Client: My target is a YtkA-like domain-containing protein from Bradyrhizobium.

Target sequence: MRSAGYAWYLVTIAALAASPVTAQQPPLALHIHTEHAMFQVLISPGHVGTDSFVLQLMSGDGSLLPVKEATLTLSLPGRGIAPLARKATLGGDGYWHVADVPIPQPGRWHLRIDARTASQNITLEDDVEVPAR

Starting minibinder: NPLTKEELEKELKELVAFYKEAGEEYQKTKDKITKERLAINIEMLRGYLRKMLKALMTPGKEDEARYYHKQGKKTKRRIKEILA

In silico complex, binder last:
């Protein structure tokens, strides 16, 4: 390669492979957006088992929405598993939390977040691949 | 004028340097609330930078790289506000 850019790409891949937040495998992170809303989701540890969810519920400009109630719904389409719905709790950090969420199988889970403000209800959805371990 | 590939590569290097510094600040932080605020934002920044890098390594994905650069810059700003 004639470009120094190839070598620094490899260094950068390595720098981004680990997380300073956890000594273990990095959690799953989702960015779900529309023109008017941006929901960011961190799923820890991010595999089959018991997971914790942190929801950063923002307007399109990146400021926190004045959400009064938030519900997380998870489903695994095509497996006949009833959707799992949980109310999130507003933490002292200003973010919404759902603790002790059971994810019993690996696969492409469907994630839905319903957020209610004084003036509107906002629903954003995405899929997330949850690995066995 | 949209950023060129060379400009995006420079921006990514700067954001990765900031990401490393933010990780160090996270480790030093003792206040539980501040540490919780940093955790999600640092992980989101990591994700954006990985996607920006992947896009830069893929011919024809410069608009995708610009999108993740914008998200990375917004996340950097948020982390700086938390640390202020």
């Amino acid at each position: 390669m004639r470009s120094a850019g190839y070598a620094w790409y490899l260094v950068t891949i390595a720098a981004l492979a680990a997380s300073p937040v956890t000594a273990q495998q990095p959690p799953l992170a989702l960015h779900i957006h529309t023109e008017h809303a941006m929901f960011q989701v961190l799923i820890s540890p991010g595999h089959v088992g018991t997971d914790s969810f942190v929801l950063q519920l923002m307007s399109g400009d990146g400021s926190l929405l004045p959400v009064k109630e938030a519900t997380l719904t998870l489903s695994l389409p095509g497996r006949g598993i009833a959707p799992l719905a949980r109310k999130a709790t507003l933490g002292g950090d200003g973010y919404w939390h759902v603790a002790d969420v059971p994810i019993p199988q690996p696969g492409r889970w469907h994630l839905r977040i319903d957020a209610r403000t004084a003036s509107q209800n906002i629903t954003l959805e995405d899929d997330v691949e949850v690995p066995a371990r | 004028n949209p950023l060129t590939k060379e400009e995006l590569e420079k921006e990514l290097k700067e954001l990765v340097a900031f990401y490393k510094e933010a990780g160090e600040e996270y480790q030093k932080t003792k206040d539980k609330i501040t540490k919780e605020r940093l955790a999600i934002n640092i992980e989101m920044l990591r994700g954006y930078l990985r996607k920006m890098l992947k896009a830069l390594m893929t011919p024809g994905k410069e608009d995708e790289a610009r999108y993740y650069h914008k998200q990375g810059k917004k996340t950097k700003r948020r982390i700086k506000e938390i640390l202020a």

Consultant: All the structures and binding effects discussed here are computed predictions, and none is measured.

Client: What does Y19A do to the binder?

Consultant: Y19, in helix 1, rests against the target's L16 and P20 and hydrogen-bonds to its backbone at A18. The mutant is predicted to bind about as well as the start, which remains the working design. Alanine keeps none of those contacts, but binder R46 settles against L16 and P20, which may compensate.

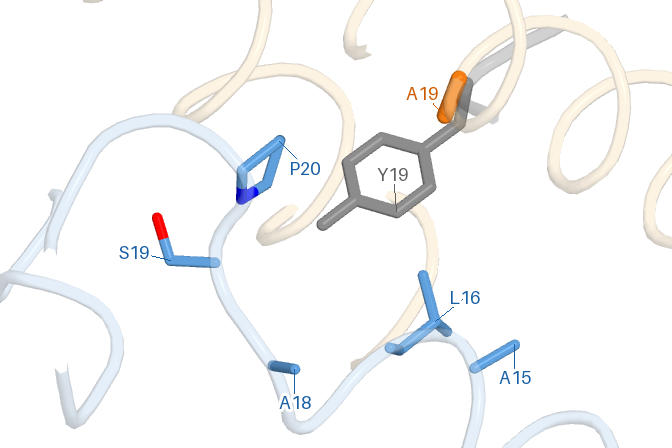
Y19A beside target L16, A18 and P20, with the old side chain gray, the new one orange and target residues blue. These views use one predicted model apiece and draw its polar contacts as dashes; the discussion ignores those that don't recur across predictions.

Client: What about I40F?

Consultant: I40, in helix 2, sits on the target's strand residues L42, V54 and Y95. With phenylalanine, the design is predicted to bind better, so this becomes the working design. The ring keeps those partners and adds target Q40 and Q56, probably because its broad face covers more of the sheet.

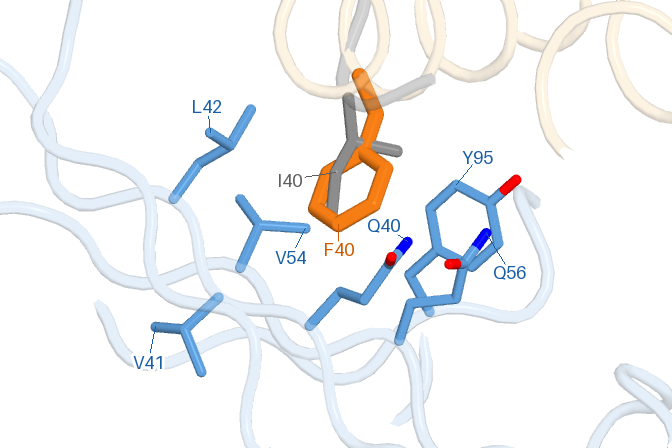
I40F with target Q40, L42, V54, Q56 and Y95.

Client: How does M44W/M57Y fare?

Consultant: Both are in helix 2, where M44 touches target Q40 and L42, and M57 touches target Y9 and I13. The pair is predicted to bind far worse and is dropped. The binder cannot be placed reliably, so there are no new contacts to interpret. Rigid rings might not fit where flexible methionines do, but neither mutation can be blamed alone.

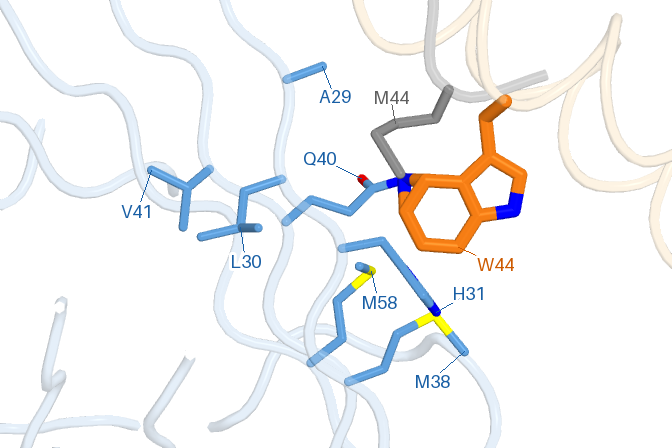
M44W with target H31, M38, Q40 and M58.

Client: And L53E?

Consultant: L53, in helix 2, lies against Y9, T12 and I13 of the target's helix. Predicted binding is essentially unchanged, and leucine stays. Glutamate touches the same residues and hydrogen-bonds to T12 and the I13 backbone. Those bonds may just repay the cost of partly burying a charge.

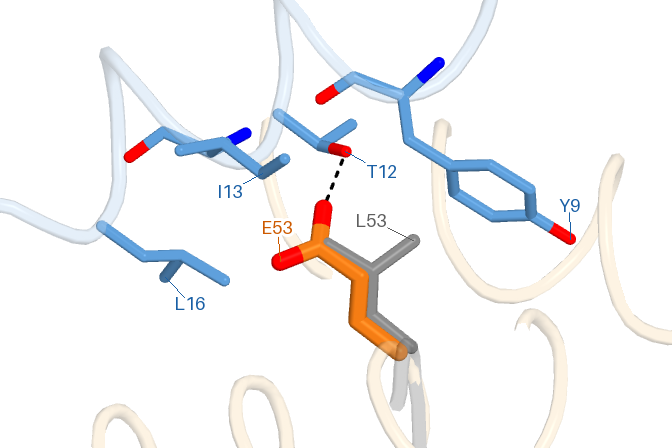
L53E beside target Y9, T12 and I13.

Client: What happens with G47L?

Consultant: G47, midway along helix 2, has no stable contact with the target. This mutant is predicted to bind far better and becomes the working design. Leucine reaches target A29, L30 and H31, while binder R78 gains a hydrogen bond to the target's G62 backbone and a few neighboring contacts drop away. The side chain likely fills an empty space over the strand, and replacing glycine may also steady the helix.

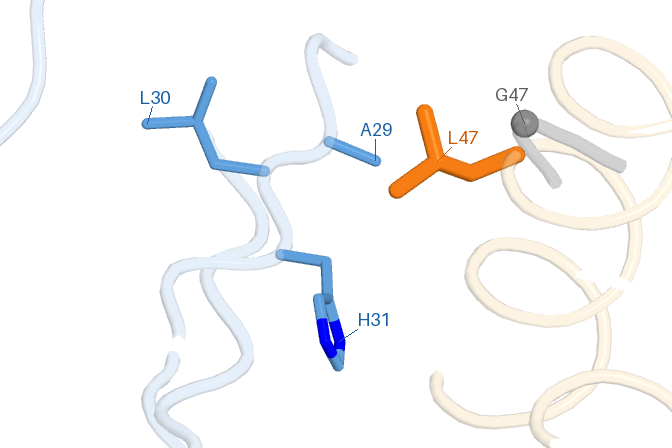
G47L with target A29, L30 and H31.

Client: What does Y26L do?

Consultant: Y26, in helix 1, leans on target V21. The leucine version is predicted to bind worse, so tyrosine stays. Leucine still touches V21, but binder I42 loses its own contact there, and R78 loses its bond to target G62. The larger ring may help seat the binder against the loop carrying V21.

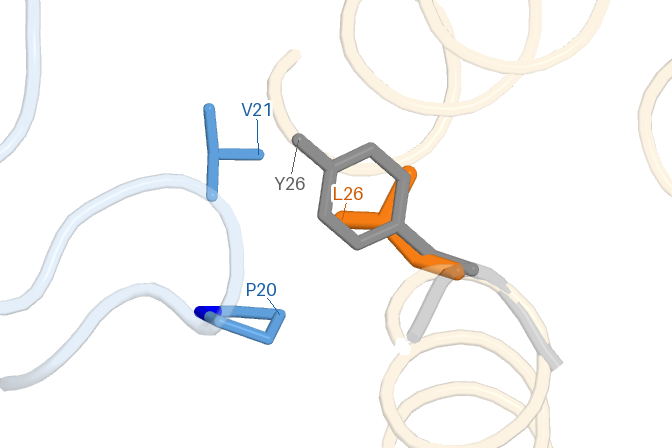
Y26L beside target P20 and V21.

Client: And F40I, with L47 present?

Consultant: F40 covers target Q40, L42, V54, Q56 and Y95. Returning to isoleucine gives a design predicted to bind worse, so F40 stays. Isoleucine keeps all those partners except Q40, and small gains elsewhere, including a hydrogen bond from binder N41 to target Q56, apparently fall short of replacing the ring's coverage.

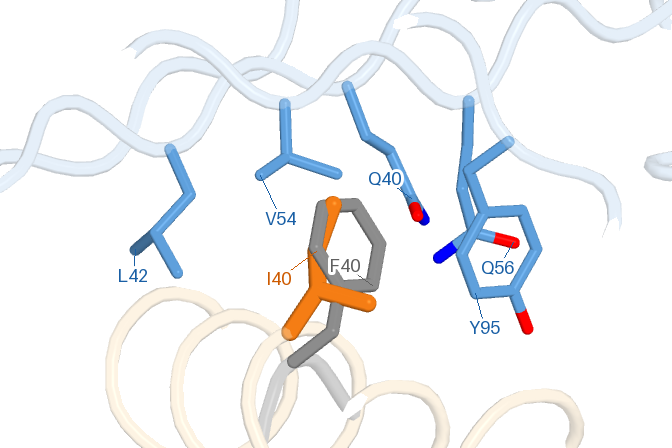
F40I among target Q40, L42, V54, Q56 and Y95.

Client: How about Y68W/K74M?

Consultant: Both lie in helix 3. Y68 has no lasting target contact, and K74 only grazes target M38 and D61. The double mutant is predicted to bind better, and both mutations join the working design. W68 now meets target H31, and M74 rests on M38. A larger ring and an uncharged, greasy chain plausibly extend the interface across the sheet, though their contributions cannot be separated.

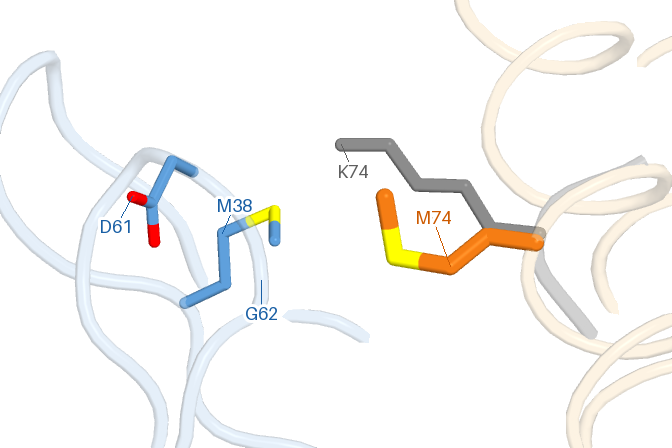
K74M with target M38, D61 and G62.

Client: What comes of E9M?

Consultant: The binder's E9, in helix 1, touches target W8 and hydrogen-bonds to target Y9. The mutant is predicted to bind much the same and is not kept. Methionine holds on to W8 but gives up the hydrogen bond, suggesting that the bond adds little or that nonpolar contact can replace it.

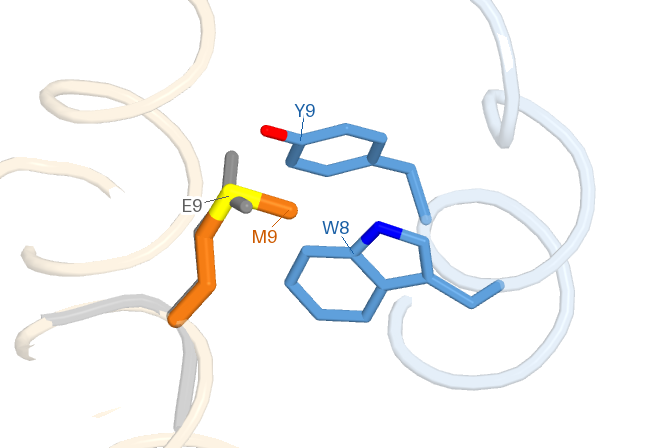
E9M beside target W8 and Y9.

Client: And R46N?

Consultant: R46, in helix 2, hydrogen-bonds to the target backbone at L16 and A17 and lies against S19 and P26. There is no clear change in predicted binding, so arginine stays. Asparagine retains the L16 bond and the P26 contact, although binder R50 loses its own bond to L16. A shorter hydrogen-bond donor seems sufficient at this end of the target's helix.

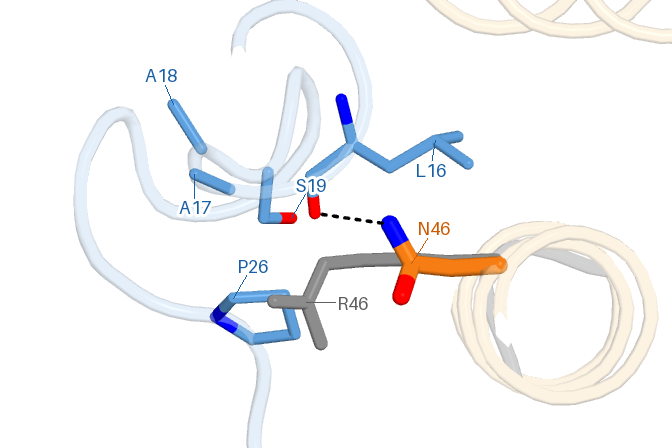
R46N with target L16, A17, S19 and P26.

Client: What about E36D?

Consultant: E36, in helix 2, holds its negative charge near that of target D93. Aspartate leaves predicted binding about level and is not adopted. The shorter side chain withdraws from D93 and finds no new partner, so any repulsion there is probably mild.

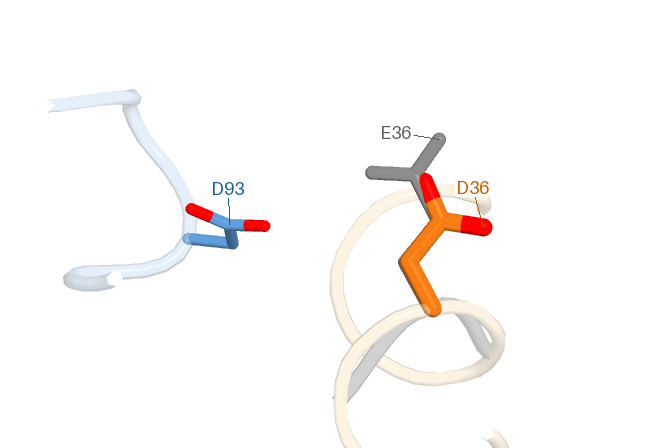
E36D near target D93.

Client: How does M44F do?

Consultant: In the working design, M44 touches just Q40 on the target. This mutant is predicted to bind about equally well, and methionine stays. Phenylalanine adds target A29, L30, V41 and L42, but binder L47 loses contact with L30. The two side chains may compete for the same surface, so a wider spread of contacts need not be a net gain.

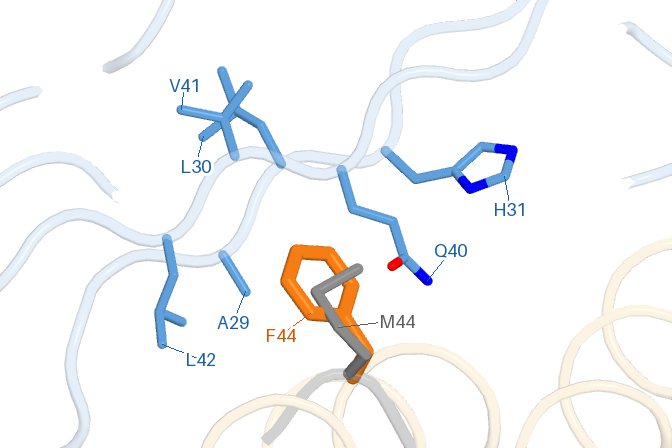
M44F with target A29, L30, Q40, V41 and L42.

Client: What happens with L12M/E43W?

Consultant: L12, in helix 1, touches target W8. E43, in helix 2, hydrogen-bonds to target S19 and meets V21, P27 and L42. Together the mutations make little difference to predicted binding, and neither is kept. M12 still touches W8, while W43 trades the hydrogen bond for contact with S19 and adds target P26. Binder I42 and R46 lose some contacts nearby, so the large ring may displace as much as it adds.

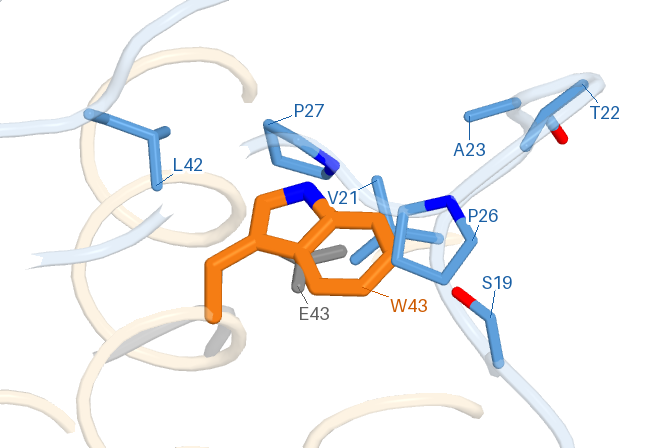
E43W among target S19, V21, P26, P27 and L42.

Client: And V16I?

Consultant: V16, in helix 1, only brushes target T12, A15 and L16. The isoleucine version is predicted to bind similarly, so valine stays. The extra methyl group makes firmer contact with T12, presumably too small an addition to matter.

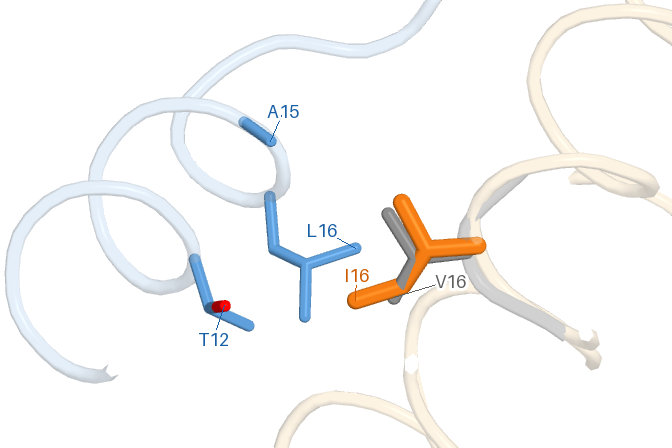
V16I beside target T12, A15 and L16.

Client: What does K13E do?

Consultant: K13, also in helix 1, lies against target W8. Reversing its charge leaves predicted binding much as it is, and lysine remains. Glutamate scarcely reaches W8, while binder L12 picks up target T12. A positive charge beside that aromatic ring appears unnecessary.

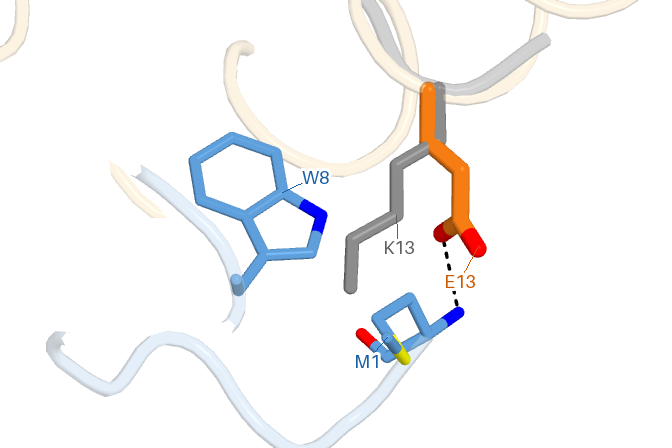
K13E with target M1 and W8.

Client: How about R46H?

Consultant: This again replaces the arginine that bonds to the target's L16 and A17 backbone and touches S19 and P26. The mutant is predicted to bind comparably and is set aside. Histidine keeps the L16 bond and rests on L16 and S19, while binder A39 and E43 lose target V21 and R50 loses its L16 bond. Arginine, asparagine and histidine all bond to the L16 backbone, which may matter more than length or charge.

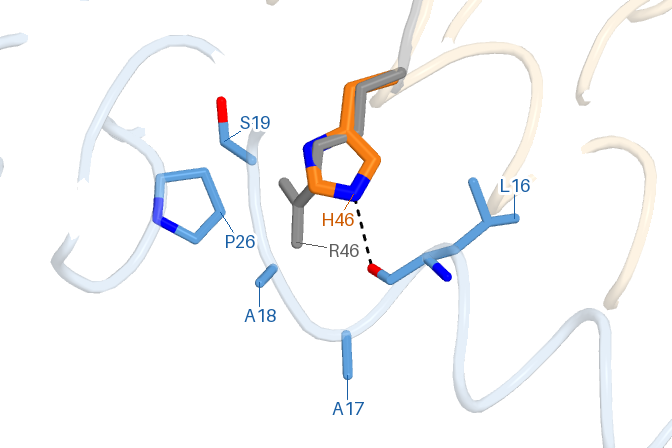
R46H with target L16, A17, S19 and P26.

Client: And F40I/L47G?

Consultant: F40 spans target Q40, L42, V54, Q56 and Y95, while L47 now sits on target A29 and L30. This combination is predicted to bind far worse, so the working design stands. Isoleucine loses Q40 and Q56, and glycine hardly reaches A29. Binder N41 and M44 pick up contacts with Q56, but these apparently cannot replace the lost cover over the sheet. That agrees with the single mutants at both positions.

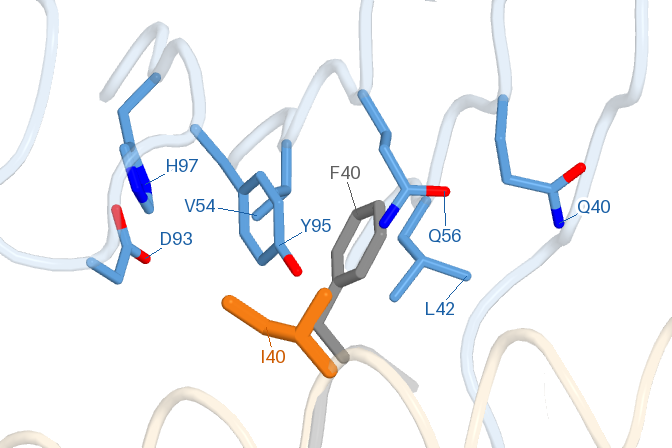
F40I with target Q40, L42, V54, Q56 and Y95.

Client: What comes of E6K/L56F?

Consultant: E6, in helix 1, skims target R2, and L56, in helix 2, has only a glancing contact with target Y9. Predicted binding holds roughly steady, and neither mutation is carried forward. K6 finds no stable partner and F56 just grazes target W8, while binder E9 loses its bond to Y9 and M57 slips off target I13. Both mutated positions seem too peripheral to have much influence.

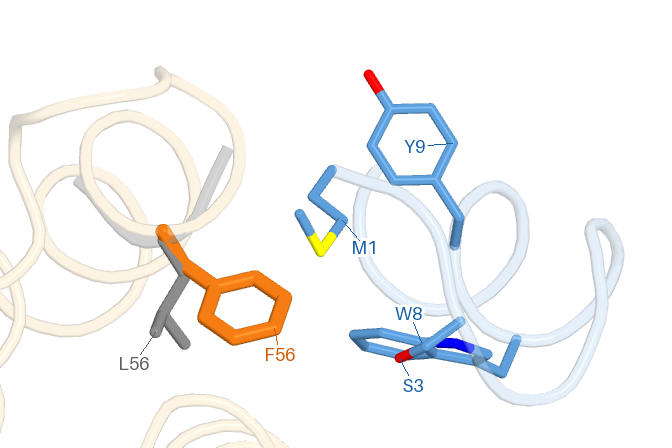
L56F near target W8 and Y9.

Client: What about G23N/I33L?

Consultant: G23, in helix 1, is just within reach of target P20, and I33, in helix 2, touches target D93. The pair is predicted to bind neither better nor worse and is not kept. N23 gains contact with P20, and L33 stays on D93. Binder Y19, A39 and I42 each lose an interaction with the loop around P20, possibly cancelling any gain.

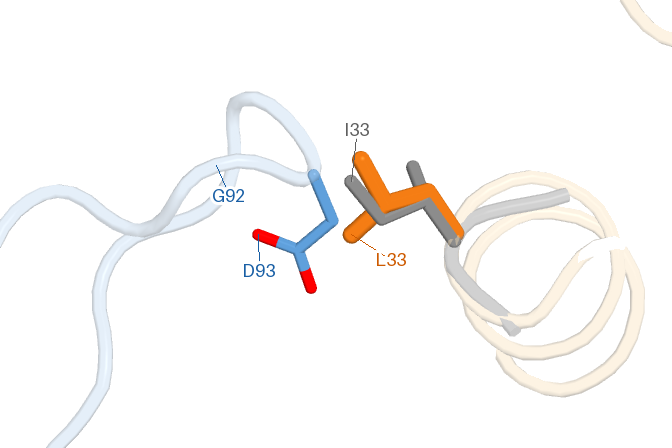
I33L beside target G92 and D93.

Client: Which design comes out best overall?

Consultant: The working design carrying I40F/G47L/Y68W/K74M. It is predicted to bind far better than the start, and its interface is modelled with confidence.

Its sequence: NPLTKEELEKELKELVAFYKEAGEEYQKTKDKITKERLAFNIEMLRLYLRKMLKALMTPGKEDEARYWHKQGKMTKRRIKEILA

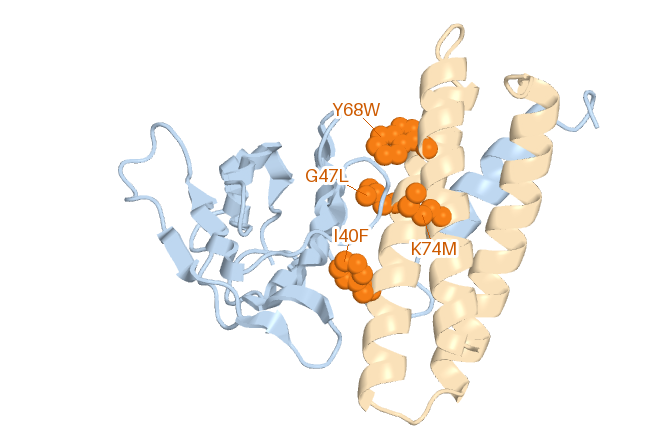
The whole final complex, with the target pale blue, the binder pale orange and side chains that differ from the start as orange spheres.

Client: So what does this target want from a binder?

Consultant: The predictions favor hydrophobic cover over the target's strands, supplied mainly by helix 2. That means leucine at binder position 47, over target A29 and L30, and phenylalanine at 40, across the patch around target L42, V54 and Y95. In helix 3 they favor tryptophan at 68 and methionine at 74, taken as a pair, against target H31 and M38. In helix 1, tyrosine at 26 is preferred to leucine beside target V21.

Contacts along the target's helix are more forgiving. Binder positions 9, 13, 16, 19 and 53 each accept a substitution with little predicted effect, and 46 accepts different hydrogen-bond donors to the target backbone.

The predictions argue against shrinking the side chains at 26, 40 or 47, and against combining tryptophan at 44 with tyrosine at 57. Extra bulk seems to pay where it reaches uncovered target surface, and to offer little where it displaces a neighbor's contacts.